The target is FAD synthase from a flowering plant (Mesangiospermae), possibly a single domain of it.

Target sequence: MEIDKAIRESDDRRLKTKYNNAINVIQRTLALYSIEEVAFSFNGGKDSTVLLHLLRAGYFLHKGEQSCSNGSLTFPIRTIYFESNSAFPEINSFTYDTASKYVLQLDIIRSDFKSGLEALLNAKPIRAIFLGVRIGDPTAVGQEQFSPSSPGWPPFMRVNPILDWSYRLLINNKLFGFIGF

Starting antibody Fv, numbered sequentially along each chain: VH: DVQLQESGPSLVKPSQTLSLTCSVTGDSFGGDDESWIRKFPGNRLEYMGYVDFMGAAFYNPSLKSRISITRDTSKNQYYLDLNSVTTEDTATYYCANLEDDYWGQGTLVTVSA VL: DIVLTQSPATLSVTPGNSVSLSCRASQSSEDDFHWYQQKSHESPRLLIKYEDFLNSGIPSRFSGSGSGTDFTLSINSVETEDFGMYFCQQNLGDSMTFGGGTKLEIK

Structure prediction before any mutation:
């Protein structure tokens, strides 16, 4: 909500366009899937942290006044953390602190991400997962805004709301300084 | 610090499959996406493809019919298979985490009869 | 796909002098443009990311400039350890592509 107001008051047409496009992707996903059917992949990085704030704005706009007193969402964002065996403990701590700060419903998947995700999707009705992938990332070439999960993986929709965001948009905008970088 | 190390044969015959393994050890701040890059004689670099943390693989279109990149997250290993090699596939092969700029030392593979 | 054309192919320089390396993209890569260095018998390393951001641990004598389709890597006061290959690289086409490289050698 605060990020939405700050961007709407900005003179930056490119930022407004990119923001509106990202919110539109989120709104379409929430129109196609219920809140219980969507999850967010958070890895503690800059891109996923920006996406977290966009999701908070999009969830609020989707439900409107249901997000009532003190800015708390009435339905916490279902969040998945794929914890790598090689990750520094500081990344894990940031993830847990962020989940507490923004009241995320955190599920942690450790080694064998495929089996862990299968178990999670068998236990919960997740059908779409938001990812903070940007086309300019070294390993984002060939990805699309919406695409099905990989062959052999459990079925879900990969959703990339910030796919067309540039690195410069992410780091030169003081509005995103709130995200803990 | 993350360390990447390529392993596999240094000599492969034409028409065979080139198979390499990238082993990842150590701690990092980056993601789990891994790429394969090769350097030809004459210093030309070619990006081959990647596999992401959820098993999605993307390949250079020039290689798409011959290449497979896969992973085993329980072993922290990544695999490159390049089918039907010719002498033009002679190169030094690197695995890399491009997001954090970690590269293996590279392994020279010669394709020769 | 996006073709990166580097010039010159070889650049001879006396240590202490400054140089500029050029890279031209066949179409805009926005800010997804990077510079790598590769010395003999070493793996590539990232020098400049996203056009002009210096990667961690890279000496401040390196800098990047340019936008759109025309990019420059500058080395102020070349040192002997700077000799080797330099590649530009982009992420926006159908695949990542590298330029053909510029060899920086002692004059």
């Amino acid at each position: 909500m605060e990020i939405d107001k700050a961007i709407r008051e900005s003179d930056d047409r490119r930022l407004k366009t990119k923001y509106n496009n990202a919110i539109n992707v989120i709104q379409r996903t929430l129109a196609l899937y219920s809140i219980e059917e969507v999850a967010f992949s958070f890895n503690g990085g800059k891109d996923s942290t920006v996406l977290l704030h966009l999701l908070r704005a999009g969830y609020f706009l989707h439900k409107g006044e249901q997000s009532c007193s003190n800015g708390s969402l009435t339905f916490p964002i279902r969040t998945i953390y794929f914890e790598s065996n090689s990750a520094f403990p500081e990344i894990n701590s940031f993830t847990y602190d962020t989940a507490s700060k923004y009241v995320l419903q955190l599920d942690i998947i450790r080694s064998d991400f495929k089996s862990g995700l299968e178990a999670l999707l068998n236990a919960k009705p997740i059908r779409a997962i938001f990812l903070g992938v940007r086309i300019g990332d070294p390993t984002a070439v060939g990805q699309e805004q919406f695409s099905p999960s990989s062959p052999g993986w459990p079925p879900f929709m990969r959703v990339n709301p910030i796919l067309d965001w540039s690195y410069r948009l992410l780091i030169n905008n003081k509005l995103f300084g709130f995200i803990g970088f | 610090d993350v360390q990447l190390q390529e392993s596999g044969p240094s000599l492969v015959k034409p028409s065979q499959t080139l198979s390499l393994t990238c082993s990842v050890t150590g701690d990092s701040f980056g993601g789990d996406d891994e790429s394969w890059i090769r350097k030809f004689p004459g210093n030309r670099l070619e990006y081959m493809g990647y596999v992401d943390f959820m098993g999605a693989a993307f390949y250079n279109p020039s290689l798409k019919s011959r290449i497979s990149i896969t992973r085993d997250t329980s072993k922290n290993q990544y695999y490159l298979d390049l089918n039907s090699v010719t002498t033009e596939d002679t190169a030094t092969y690197y695995c890399a985490n491009l997001e954090d700029d970690y590269w293996g030392q590279g392994t020279l593979v010669t394709v020769s009869a | 796909d996006i073709v990166l054309t580097q010039s010159p192919a070889t650049l001879s320089v006396t240590p202490g002098n400054s140089v500029s390396l050029s890279c031209r993209a066949s179409q805009s890569s926005e800010d997804d443009f990077h510079w790598y260095q590769q010395k003999s018998h070493e793996s590539p390393r990232l020098l400049i990311k996203y056009e002009d951001f210096l990667n961690s641990g890279i000496p401040s004598r390196f800098s990047g400039s340019g936008s759109g389709t025309d990019f420059t890597l500058s080395i102020n006061s070349v040192e002997t350890e700077d000799f080797g290959m330099y590649f530009c690289q982009q992420n926006l086409g159908d695949s990542m592509t590298f330029g053909g490289g510029t060899k920086l050698e002692i004059k």

All structures and binding changes described here are computational predictions, not experimental observations.

## Mutant 1

Q: VH Y50 (CDR-H2) hydrogen-bonds to the backbone of target T139 and V141, while VL L92 and G93 (CDR-L3) graze target I135 and V141, respectively. What do VH Y50L, VL L92F and VL G93E do?

A: The mutant ranks worse, so the start remains the template, the best design so far. VH L50 rests against target P138 and T139 but lacks tyrosine's hydroxyl, a plausible cost. The VL swaps add no firm contact.

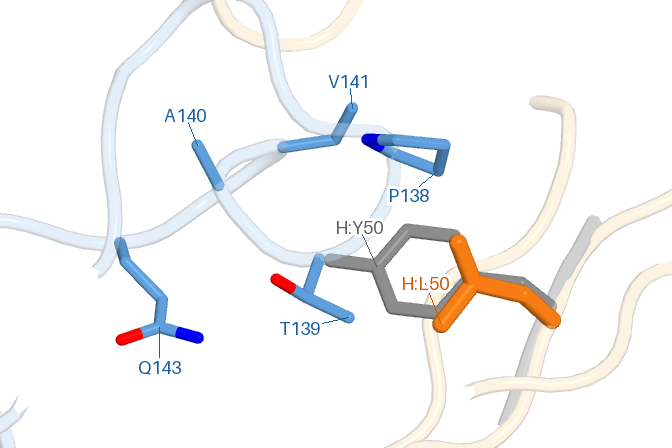
VH Y50L near target T139 and V141, with the old side chain gray, the new one orange and target residues blue. These views use one predicted model apiece and draw its polar contacts as dashes; the description keeps to bonds found in a majority of the models.

## Mutant 2

Q: VH F29 (CDR-H1) contacts target F88 and I91, and VH F58 (CDR-H2) meets G142 and Q143. VH G55 brushes target S150 and W153, and framework VL K49 brushes Y167. How do VH F29L, G55L and F58Y fare with VL K49S?

A: They are predicted to weaken binding greatly. The complex cannot be modelled reliably, so no single swap can be blamed.

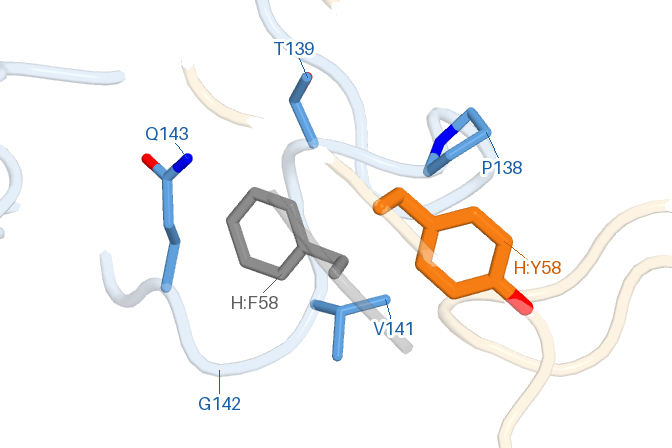
VH F58Y beside target V141, G142 and Q143.

## Mutant 3

Q: VL F53 (CDR-L2) lies against target Y167, R168 and I171. What if VL F53L joins VH F58M and VL L92I, whose original residues meet target G142/Q143 and graze I135, respectively?

A: This ranks far worse, with no dependable pose. Losing aromatic surface on both chains may matter.

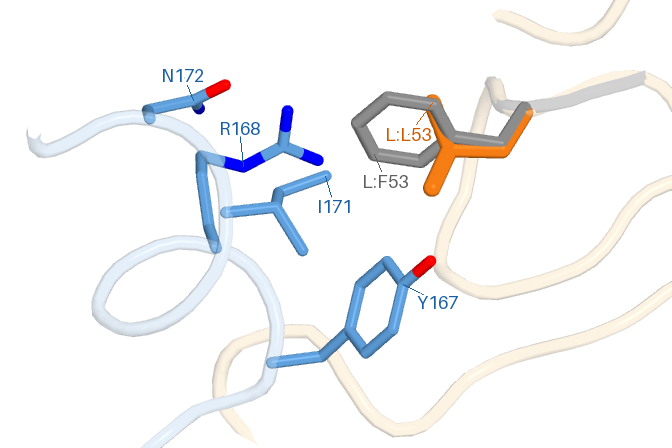
VL F53L, overlaid on the template's pose, near target Y167, R168 and I171.

## Mutant 4

Q: VH D52 (CDR-H2) forms a salt bridge with target R158, and VL N91 (CDR-L3) hydrogen-bonds to the G136 backbone. What follows from VH D52E and VL N91F, together with VL F53L beside target Y167?

A: Predicted binding weakens sharply, and the pose is uncertain. Glutamate keeps the charge but may overreach, while phenylalanine cannot supply asparagine's hydrogen bond.

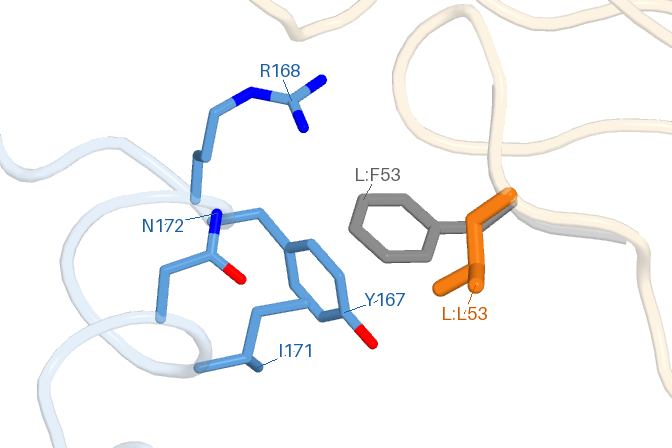
VL F53L, superimposed on the template's pose, with target Y167, R168, I171 and N172.

## Mutant 5

Q: VL E30 (CDR-L1) pairs with the charge of target R14, and VL M96 (CDR-L3) touches P138. What comes of VL E30D and M96I?

A: The ranking is about unchanged, and the template stays. The shorter VL D30 loses the salt bridge, while VL I96 reaches target V141 as well as P138. These effects may be small or may cancel.

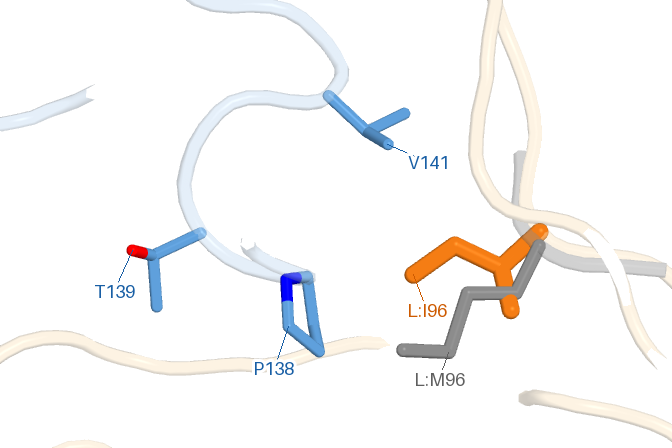
VL M96I beside target P138 and V141.

## Mutant 6

Q: VH M54 (CDR-H2) sits among target F82, L131, W153 and F156. VH D32 (CDR-H1) skims target S84, and VL N91 bonds to G136. How do VH D32I, VH M54W and VL N91T rank?

A: Far worse. Without a trustworthy pose, contacts cannot explain the drop.

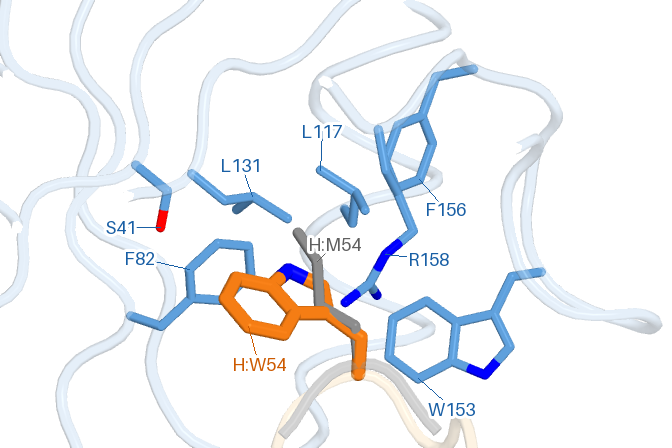
VH M54W, placed on the template's pose, among target F82, L131, W153 and F156.

## Mutant 7

Q: The VH A56 backbone (CDR-H2) hydrogen-bonds to target S150, VL D32 (CDR-L1) touches G136, and VL L92 and G93 skim I135 and V141. What happens with VH A56I plus VL D32E, L92F and G93R?

A: Binding is predicted to weaken greatly, and no reliable pose emerges. Every swap adds bulk, so crowding is one possibility.

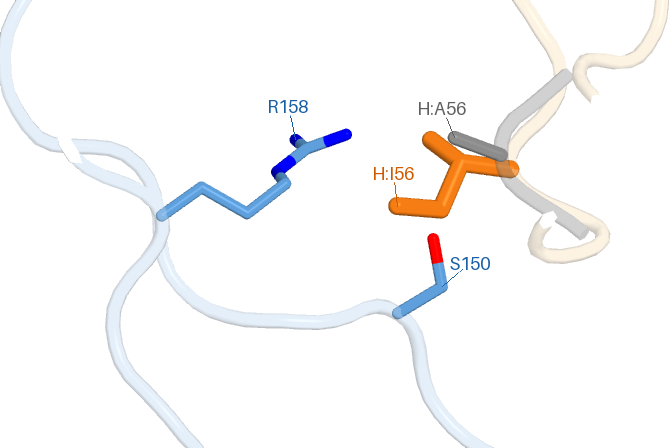
VH A56I near target S150 and R158.

## Mutant 8

Q: VH A56 offers target S150 a backbone hydrogen bond, and VL E30 bridges to R14. What do VH A56F and VL E30D do?

A: The pair ranks better and becomes the template. VH F56 keeps the backbone bond and lays its ring against target G142, Q143 and R158, while VL D30 loses its bridge. The added packing probably helps, though it is never tested alone.

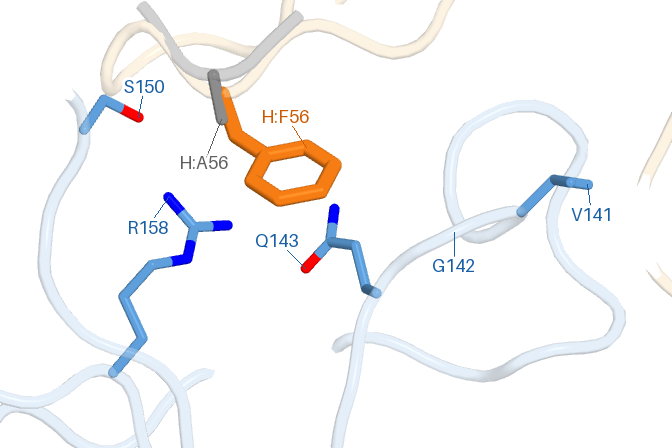
VH A56F with target G142, Q143, S150 and R158.

## Mutant 9

Q: VH S28 (CDR-H1) bonds backbone to backbone with target S86 and F88, and VL D52 (CDR-L2) forms a salt bridge with R168. How do VH S28L and VL D52K fare?

A: They rank far below the template, with the pose unresolved. Leucine might disturb the loop pairing, or lysine might repel the arginine; this mutant cannot separate the two.

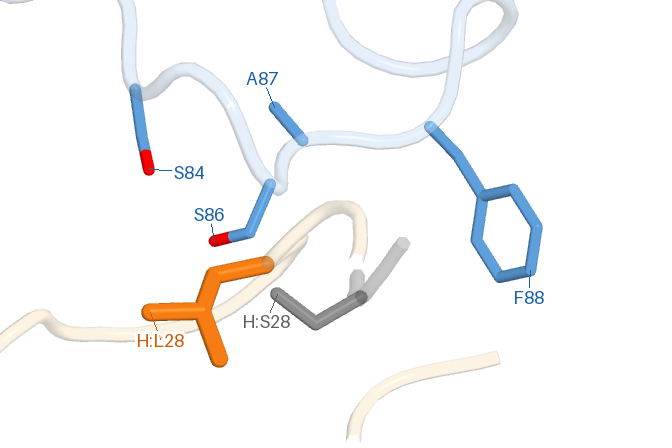
VH S28L, overlaid on the template's pose, near target S86 and F88.

## Mutant 10

Q: VH F56 covers target G142, Q143 and R158. In CDR-L3, VL N91 now only skims target I135–P138 and V141, and VL D94 grazes V141. What about VH F56M with VL N91K and D94R?

A: A large weakening of binding is predicted, without a credible pose. Removing the ring and adding positive charge are both possible causes.

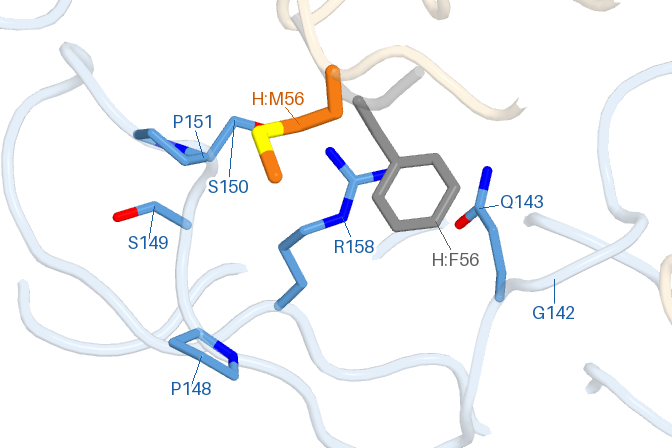
VH F56M, superimposed on the template's pose, near target G142, Q143 and R158.

## Mutant 11

Q: VH F53 (CDR-H2) contacts target F82 and F113, and VH M54 meets F82, L131, W153 and F156. VL N91 skims the target's G136 loop, and VL M96 touches P138. What results from VH F53M and M54W with VL N91T and M96I?

A: The set is predicted to strengthen binding, and all four swaps carry forward. VH M53 keeps its predecessor's partners, while VH W54 spreads across target S41, F113, L117, I129, L131 and F156, probably filling this hydrophobic pocket better. VL T91 hydrogen-bonds to the target G136 backbone, and VL I96 adds V141.

Mutant 6 also had VH M54W and VL N91T, so either its VH D32I was harmful or these swaps depend on their surroundings.

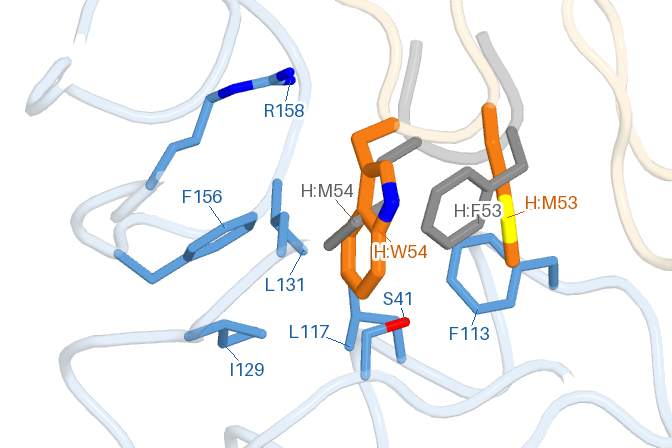
VH M54W and F53M among target F113, L117, I129, L131 and F156.

## Mutant 12

Q: VL E51 and D52 (CDR-L2) form salt bridges with target R168, while VL F33 (CDR-L1) has no lasting target contact. What do VL F33L, E51I and D52K do?

A: The mutant ranks better and becomes the template. None of the new residues holds a steady contact, so local interactions do not explain the gain. Elsewhere, VH F29 leaves target F88 for D112 and F113, suggesting a shifted fit. VL D52K, also in mutant 9, is evidently tolerated here.

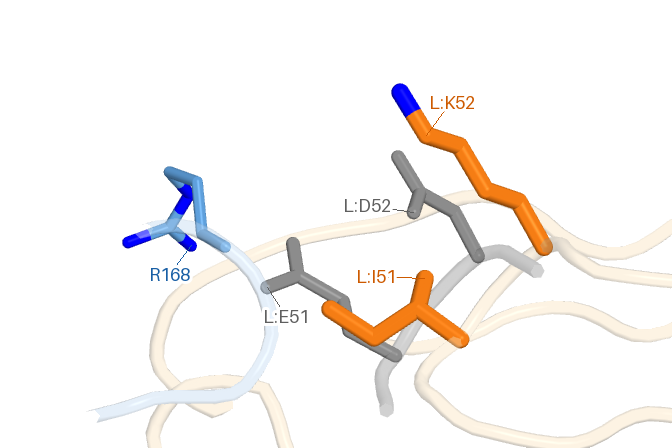
VL E51I and D52K with target R168.

## Mutant 13

Q: VH D33 (CDR-H1) hydrogen-bonds to target T139, and VL G93 grazes V141. How do VH D33N and VL G93Y compare with the template?

A: They rank worse. VH N33 keeps the bond and VL Y93 still only grazes, so their contacts leave the result unexplained. Lost charge or lost glycine flexibility could contribute.

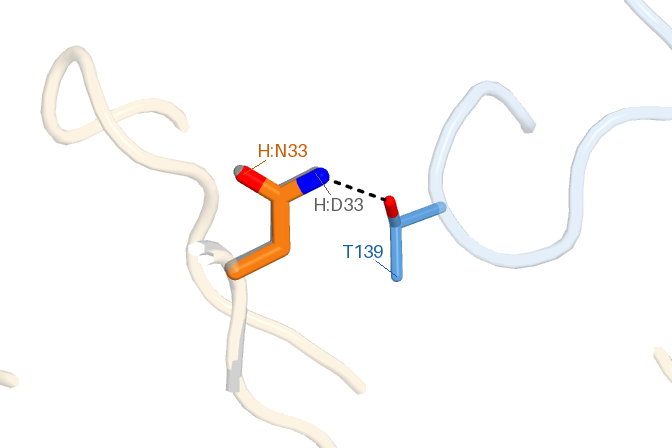
VH D33N beside target T139.

## Mutant 14

Q: The VH G55 backbone (CDR-H2) bonds to target S150, and VL Y50 (CDR-L2) rests on Y167. What follows from VH G55N and VL Y50S?

A: Predicted binding is much weaker. VH N55 keeps the bond and adds packing against target S150 and W153, and VL S50 still touches Y167. Perhaps the loop needs glycine's flexibility, or serine covers too little surface.

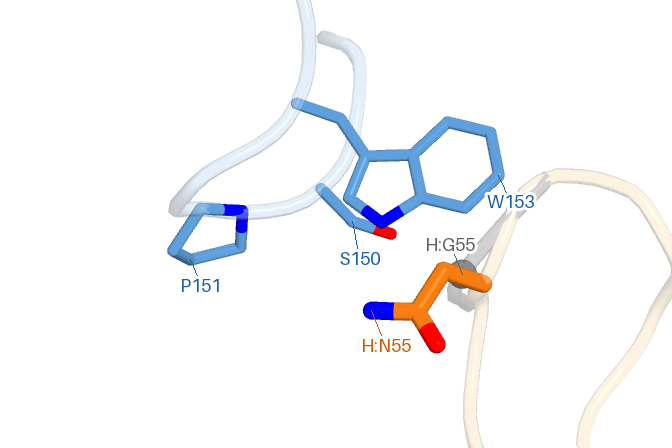
VH G55N near target S150 and W153.

## Mutant 15

Q: VH G31 (CDR-H1) brushes target F82, VH D33 bonds to T139, VH F58 contacts V141 and G142, and VL Y50 meets Y167. How do VH G31L, D33W and F58N fare with VL Y50W?

A: This mutant ranks far worse. VH L31 finds no steady partner, VH W33 touches target P138 and T139 without the hydrogen bond, and VH N58 keeps only V141. VL W50 stays on target Y167. The added bulk seemingly fails to replace the lost interactions.

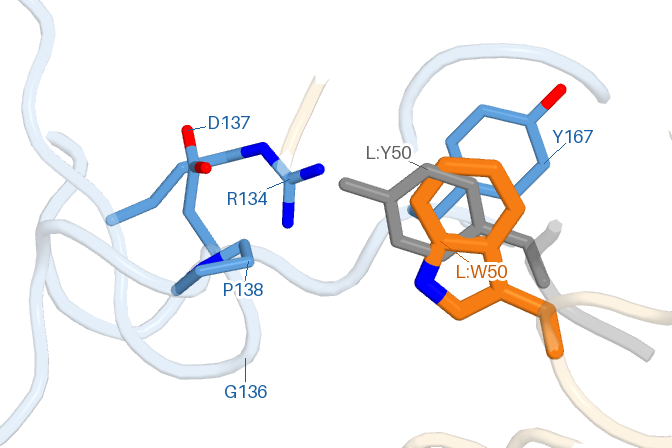
VL Y50W near target Y167 and P138.

## What the target wants

Mutant 12 is the best design, ranking far better than the start. It carries VH F53M, M54W and A56F, with VL E30D, F33L, E51I, D52K, N91T and M96I.

Final sequence: VH: DVQLQESGPSLVKPSQTLSLTCSVTGDSFGGDDESWIRKFPGNRLEYMGYVDMWGFAFYNPSLKSRISITRDTSKNQYYLDLNSVTTEDTATYYCANLEDDYWGQGTLVTVSA VL: DIVLTQSPATLSVTPGNSVSLSCRASQSSDDDLHWYQQKSHESPRLLIKYIKFLNSGIPSRFSGSGSGTDFTLSINSVETEDFGMYFCQQTLGDSITFGGGTKLEIK

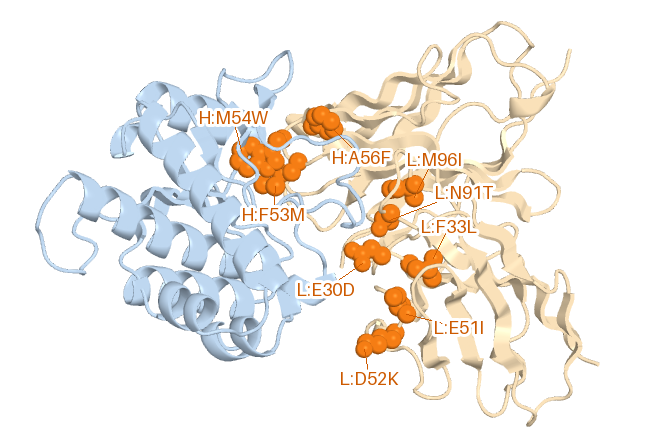
The final complex, with the target pale blue, the binder pale orange and side chains that differ from the start as orange spheres.

The predictions favor an interface centered on CDR-H2: hydrophobic VH M53 and bulky W54 in the target's F113/L117/L131/F156 pocket, glycine at VH 55, and aromatic rings at VH 56 and 58 over the target's V141–Q143 stretch. Acidic VH D52 pairs with target R158.

Along the target's G136–V141 loop, they favor hydrogen bonding from VH D33, VH Y50 and the small, polar VL T91, with VL I96 supplying hydrophobic contact. Target Y167 suits aromatic VL Y50 and F53. Target R168 pairs with acidic VL D30 and D31 in the final model, and acids at VL 51 and 52 appear dispensable.

The predictions disfavor removing the rings at VH 50 or 58 and VL 50 or 53, replacing VH D33, and enlarging VH G55 or VL G93. Because every mutant combines swaps, these position-by-position preferences remain inferences.